Tuning a nanobody against a MerR family regulator

The surface this nanobody covers is mostly helical, with a short strand and loop near the target's N-terminus along one edge. It mixes hydrophobic side chains with glutamates, histidines and a lysine. The target is a MerR HTH family regulatory protein from Bacteroidota, possibly just one domain of it.

Target sequence: MESLEMIPADEFCLHHNIEISFIYSLRDSGLLEVVASEERLFVPIEQLAHLEKLARLHFNLNINLEGLETINHLLDKINEMQHHIVHLSNRLKRYEDMS

Starting nanobody: QVQLQESGGGLVQAGGSLRLSCAASGSVDNIFYMGWYRQAPGKQRELVAAILSSGLIYYANSVKGRFTISRDNAANTVYLQMNSLKPEDTAVYYCNVITDPLFRPQQRYWGQGTQVTVSS

Predicted structure:
């Protein structure tokens, strides 16, 4: 029983009918954070949605690992831009509230 | 924001059954994960069972074969059918939901907890 909330990667792979080597490839490429314990890999709950998205891109849309890396970078950039927009919007609201 | 309403706990004899329910309301469009956790006095909270929006189901080893998790996506409700209950299953059971909206951080919500007591 893990104190961190994680799902065994082999159970994820069985459910989705994919090879565990895909998980290793994602870990080695820095696309997925996983935890190794003894001889098993575990996927933190927070990472499962991300992993399911990557699996769909790879297996359903035939995007290779290099493409996944590029997509992940672009999504990170979009997220950074959204945080900046929220920050600027909050600053504008404070200015408007002070008037 | 997601609000969770748990029900179904109570007192039952060993070998008996209970069915827990947890209905999610509010901003429920991006629920990715619904799970049941339990905490016995003096112990850490532990994951009992979880179901993802993809249909993936996980059970802790201590409950495999006895507990069944299921989900009604239209009602945003998760259930835990607990059969062959043992005194060691006695705990407060908590519903937990995680949302995963596009381009926003995941958020986790907890229910208030419902007591399950299994007498010998």

Residues are numbered sequentially along each chain, without an antibody numbering scheme. All structures and binding effects here are computed rather than measured. Each round applies mutations to the working design, the best version so far, and is compared with it.

With L52V/I98L introduced in round 1, predicted affinity falls sharply. The binder's Leu52, in CDR2, rests against target Leu48, while Ile98 in CDR3 only grazes target Ile45. Both mutations look conservative, but the variant has no reliable modelled pose, so neither can be singled out.

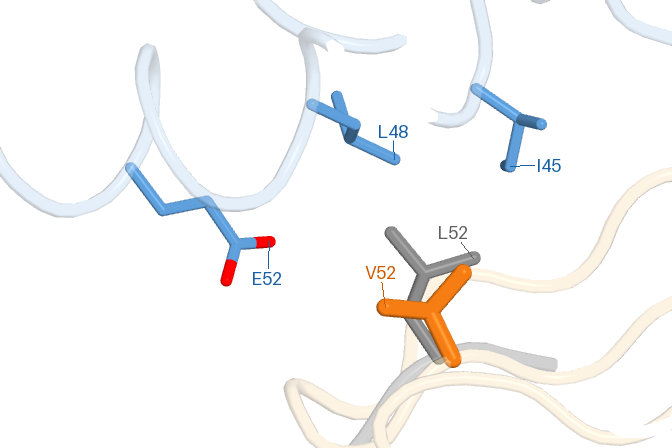
L52V beside target Ile45, Leu48 and Glu52, with the old side chain gray, the new one orange and target residues blue. Each close-up shows one of several predicted models, with close polar atoms joined by dashes; a bond that most other predictions lack is treated as absent in the text.

In round 2, the Y33R/S54Y/Y58F mutant should bind far less avidly than the working design. Beforehand, the binder's Tyr33 lies against target Ile45, Ser54 hydrogen bonds to His15 and Glu52, and Tyr58 covers Ile7 and Pro8. Afterward, no convincing complex emerges. A charge beside Ile45 or a bulky ring at position 54 could each be responsible.

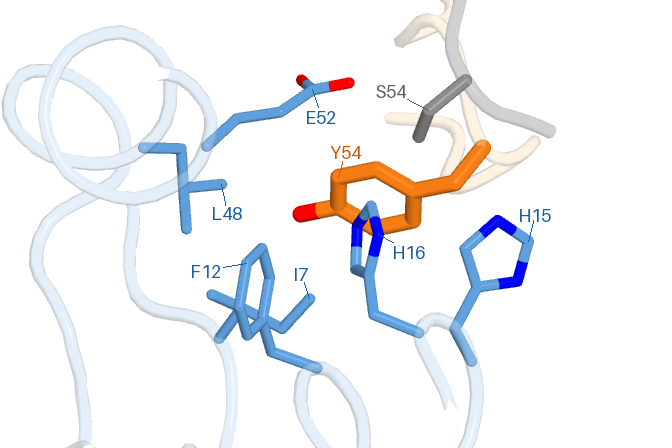
S54Y with target Phe12, His15, His16, Leu48 and Glu52.

When G55S/L56F is introduced in round 3, the modelled complex is tighter, and this becomes the working design. In CDR2, Leu56 touches target Phe12 and His15; phenylalanine keeps both and reaches Ile7 and Glu11. Position 55 only brushes His15 either way. The broader ring plausibly outweighs the loss of backbone hydrogen bonds from binder positions 54 and 56 to His15, though the mutations are not tested separately.

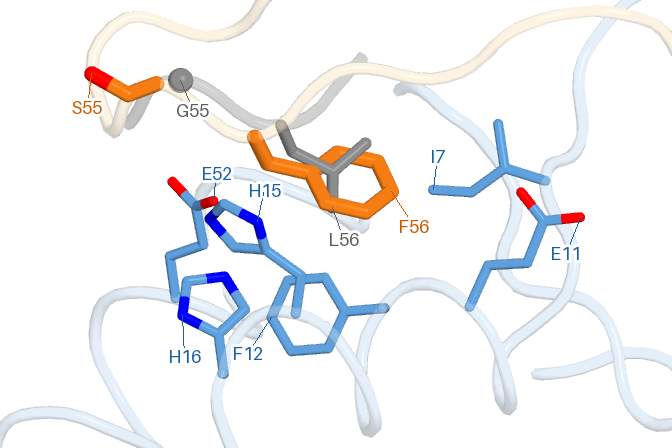
L56F and G55S near target Ile7, Glu11, Phe12 and His15.

With D100S in round 4, computed affinity drops steeply. Asp100 in CDR3 forms a salt bridge with target Lys53 and sits against Ala49, whereas serine hardly reaches either. The binder's Gln106 also stops packing against target Glu46. In this setting, the charge pair seems to go without any replacement.

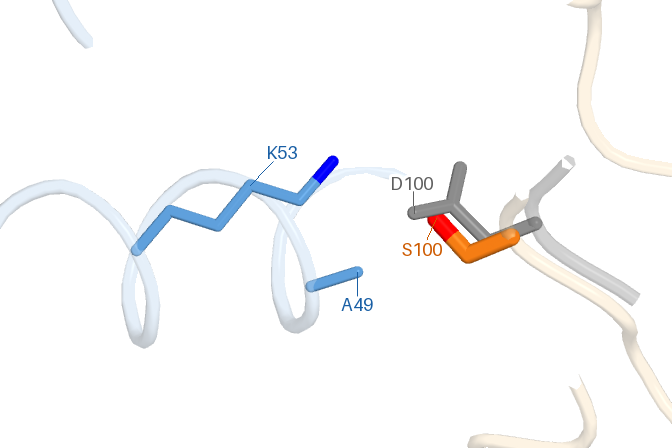
D100S with target Ala49 and Lys53.

The S54P/Y58H mutant of round 5 is expected to bind much less avidly. The binder's Ser54 hydrogen bonds to target Glu52, but proline has no hydroxyl to offer and makes no lasting contact. His58 keeps target Ile7, lets go of Pro8 and trades packing on Glu11 for a hydrogen bond. New bonds from binder Ser55 to His15 and from Arg108 to target Glu46 apparently do not compensate.

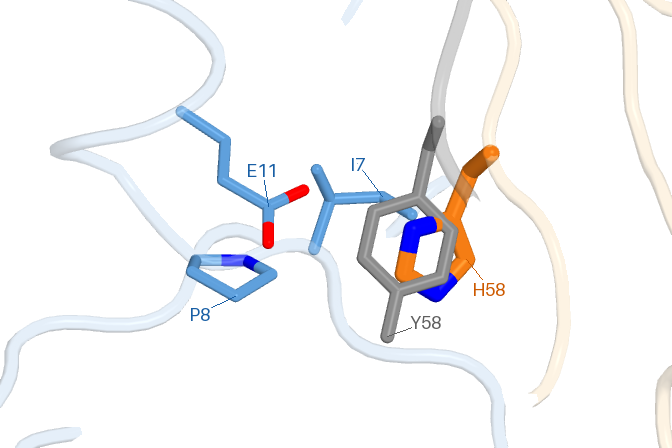
Y58H with target Ile7, Pro8 and Glu11.

When F32Y/L52T/D100S is introduced in round 6, the predicted complex is tighter, and all three mutations are carried forward. Tyr32 in CDR1 keeps phenylalanine's contacts with target Leu48 and Ala49, and adds packing and a hydrogen bond to Glu52. The binder's Thr52 gives up Leu48, while Ser100 now hydrogen bonds to target Lys53. The CDR2 backbone bonds to His15 also return.

D100S was costly alone, so its effect evidently depends on the accompanying mutations. The new tyrosine hydroxyl is an appealing explanation for the gain, but no variant isolates it.

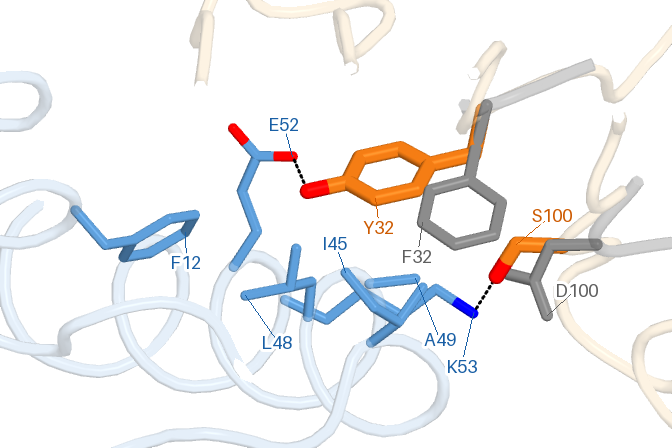
F32Y and D100S with target Leu48, Ala49, Glu52 and Lys53.

With Y33D in round 7, predicted affinity falls. Tyr33 in CDR1 covers target Ile45, while the short, charged aspartate finds no steady partner. The binder shifts, bringing its Leu47 onto Ile45 but breaking the links from Tyr37 to target Glu5 and from Ser54 to Glu52. A carboxylate is probably a poor neighbor for this hydrophobic spot.

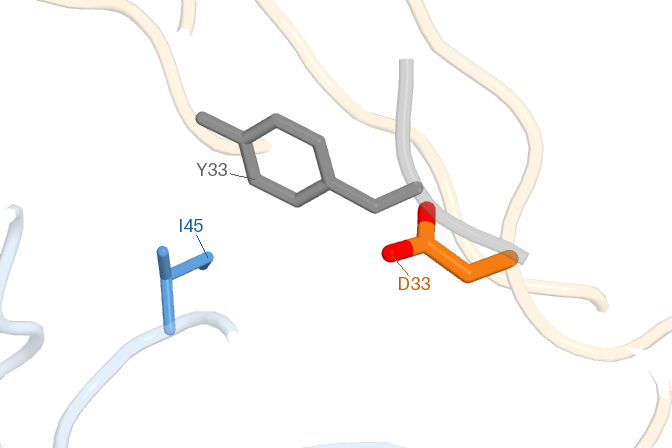
Y33D beside target Ile45.

Round 8's S55D/P101V/R108L mutant should bind far less avidly than the working design. Binder positions 55 and 101 remain at the fringe, near target His15 and Lys53 respectively. The clearest change is in CDR3, where Arg108 forms a salt bridge with target Glu5 and leucine makes no stable contact. Framework Tyr37 loses its hydrogen bond to Glu5 too. Leaving that glutamate without polar partners is a likely cost, although the other mutations may contribute.

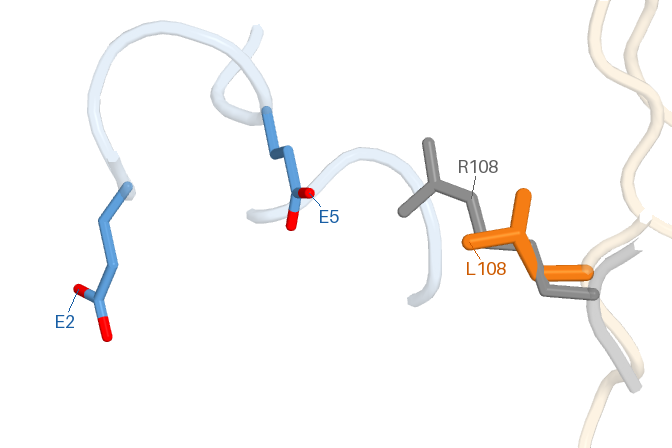
R108L with target Glu2 and Glu5.

When Y32I/F56R/S100W is introduced in round 9, the complex is predicted to be much weaker. The mutations remove the binder's rings from the Leu48 and Phe12 patches of the target, and put a large indole where serine bonds to Lys53. No dependable pose results, so the damage cannot be apportioned.

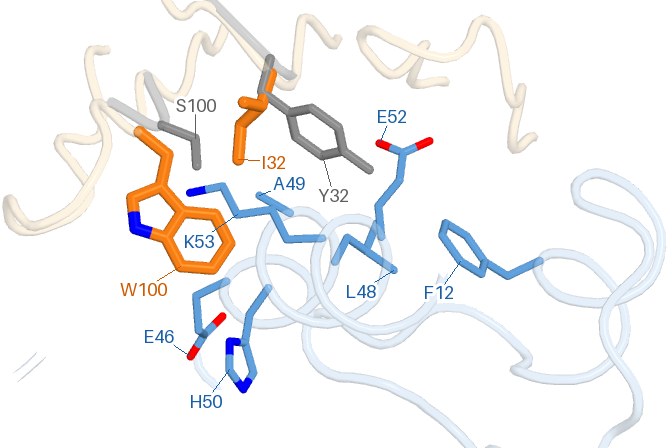
S100W and Y32I, laid onto the earlier design's pose, with target Leu48, Ala49, Glu52 and Lys53.

With S55G/F56L/R104G in round 10, modelled affinity declines. The first two mutations undo round 3. The binder's Leu56 holds target Phe12 and His15 and picks up Leu48, but loses the ring's reach to Ile7 and Glu11. Position 104 in CDR3 only skims target Gln82, before and after. The result fits a preference for the larger side chain at 56.

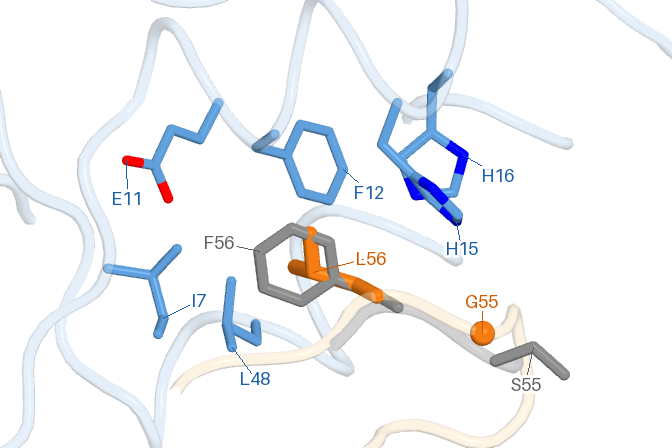
F56L and S55G with target Ile7, Glu11, Phe12, His15 and Leu48.

In round 11, the Y32H/S100P/P101R mutant is expected to bind far less avidly. The binder loses the hydroxyls that bond to target Glu52 and Lys53, gains an arginine near that lysine, and has a CDR3 proline moved by one position. Any of these could matter, and without a trustworthy pose the contacts cannot settle it.

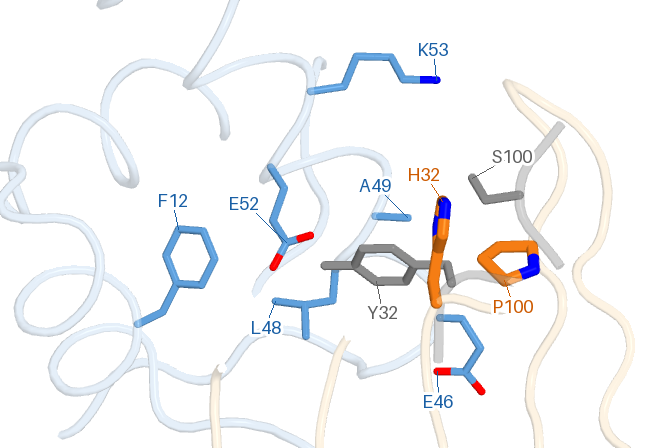
Y32H and S100P with target Leu48, Ala49, Glu52 and Lys53.

When Y33L is introduced in round 12, the computed complex is tighter, making this the working design. Leucine sits against target Ile45 just as tyrosine does, but now the binder's framework Leu47 joins it, and Phe56 reaches target Leu48. A smaller hydrophobic side chain may let the surfaces settle closer. Aspartate is smaller too, and draws in the same neighbors, but it gives up its own contact with Ile45.

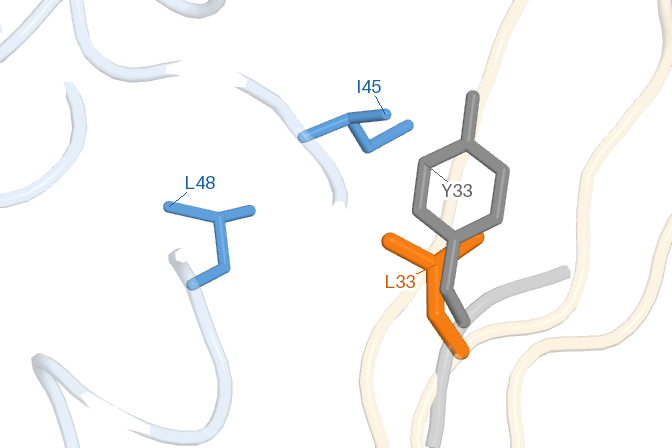
Y33L with target Ile45 and Leu48.

With Y58H alone in round 13, predicted affinity holds about steady, and the working design keeps Tyr58. Histidine preserves the packing on target Ile7 and Pro8 and adds a hydrogen bond to Glu11. That bond may earn little because it competes with water. The result also points to S54P as the likelier problem in round 5, though the surrounding sequence has since changed.

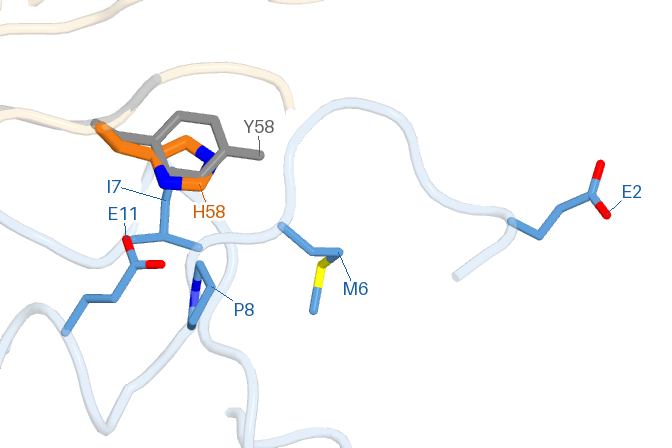
Y58H with target Ile7, Pro8 and Glu11.

The Y58H/R104G mutant of round 14 should bind much as the working design does, and is not kept. His58 again bonds to target Glu11, while the binder's framework Lys64 loses its salt bridge to the same residue, possibly an even trade. Gly104 stays at the margin, near target Asn79 and Gln82.

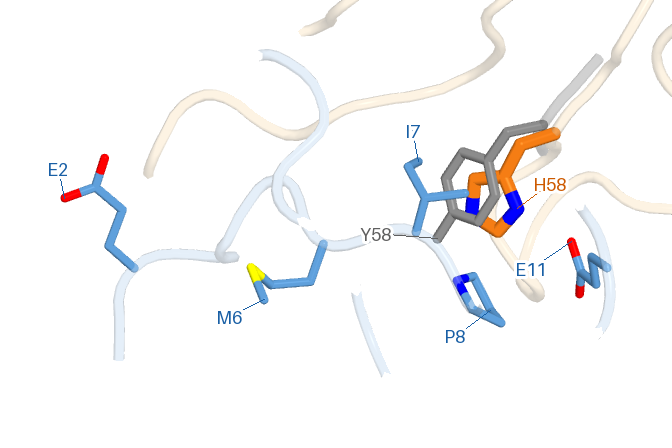
Y58H in the Y58H/R104G variant, with target Ile7, Pro8 and Glu11.

When R104G is introduced alone in round 15, the modelled complex is about as tight as before, and the working design stands. Arginine and glycine both make only glancing contact with target Asn79, and a new contact between binder Leu47 and target Glu5 brings no evident gain. This suggests that round 10's decline comes from its CDR2 mutations.

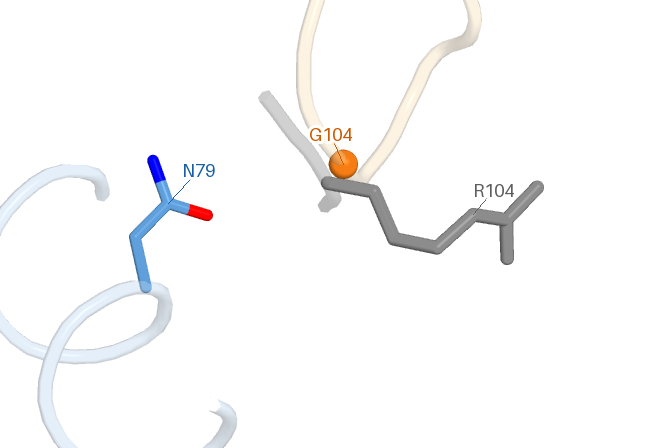
R104G beside target Asn79.

With Y58H/T99I/P105V in round 16, predicted affinity is essentially level, so these mutations are left behind. His58 repeats its bond to target Glu11. In CDR3, position 99 has no steady target contact as threonine or isoleucine, and Val105 rests on target Asn79 as proline does. Extra contacts elsewhere, including binder Leu102 against target Lys53, make no clear difference.

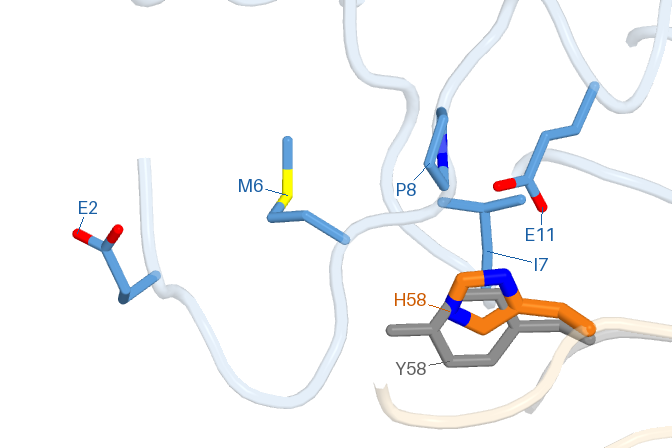
Y58H in the Y58H/T99I/P105V variant, with target Ile7, Pro8 and Glu11.

The best design overall is the one from round 12, carrying F32Y/Y33L/L52T/G55S/L56F/D100S. It is predicted to bind far better than the starting nanobody, and its interface is modelled with confidence.

Final nanobody: QVQLQESGGGLVQAGGSLRLSCAASGSVDNIYLMGWYRQAPGKQRELVAAITSSSFIYYANSVKGRFTISRDNAANTVYLQMNSLKPEDTAVYYCNVITSPLFRPQQRYWGQGTQVTVSS

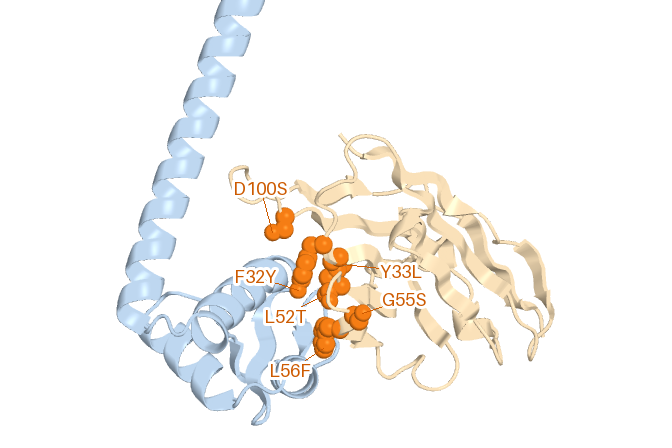
The whole final complex, with the target pale blue, the binder pale orange and side chains that differ from the start as orange spheres.

For this target, the predictions favor hydrophobic cover with well-placed polar partners around it. At binder position 33, leucine suits target Ile45 better than tyrosine or aspartate. The preferred designs have phenylalanine at 56, spanning the target's Ile7, Phe12 and His15, and tyrosine at 32, covering Leu48 and Ala49 while bonding to Glu52. Tyrosine and histidine serve about equally at 58, over target Ile7 and Pro8. The binder's Phe103 lies on target Leu75 and Ile78, though no round tests it.

Among polar contacts, the models favor keeping the binder's Ser54 for target His15 and Glu52, Arg108 for Glu5, and a partner for Lys53 at position 100. Serine fills that last role only when it arrives with F32Y/L52T. Binder positions 99, 104 and 105 tolerate the substitutions tried, with no predicted gain. The changes to avoid are a charge facing Ile45 and, on the weaker evidence of combined mutations, proline or a bulky ring at 54 and the loss of the aromatic side chains at 32 and 56.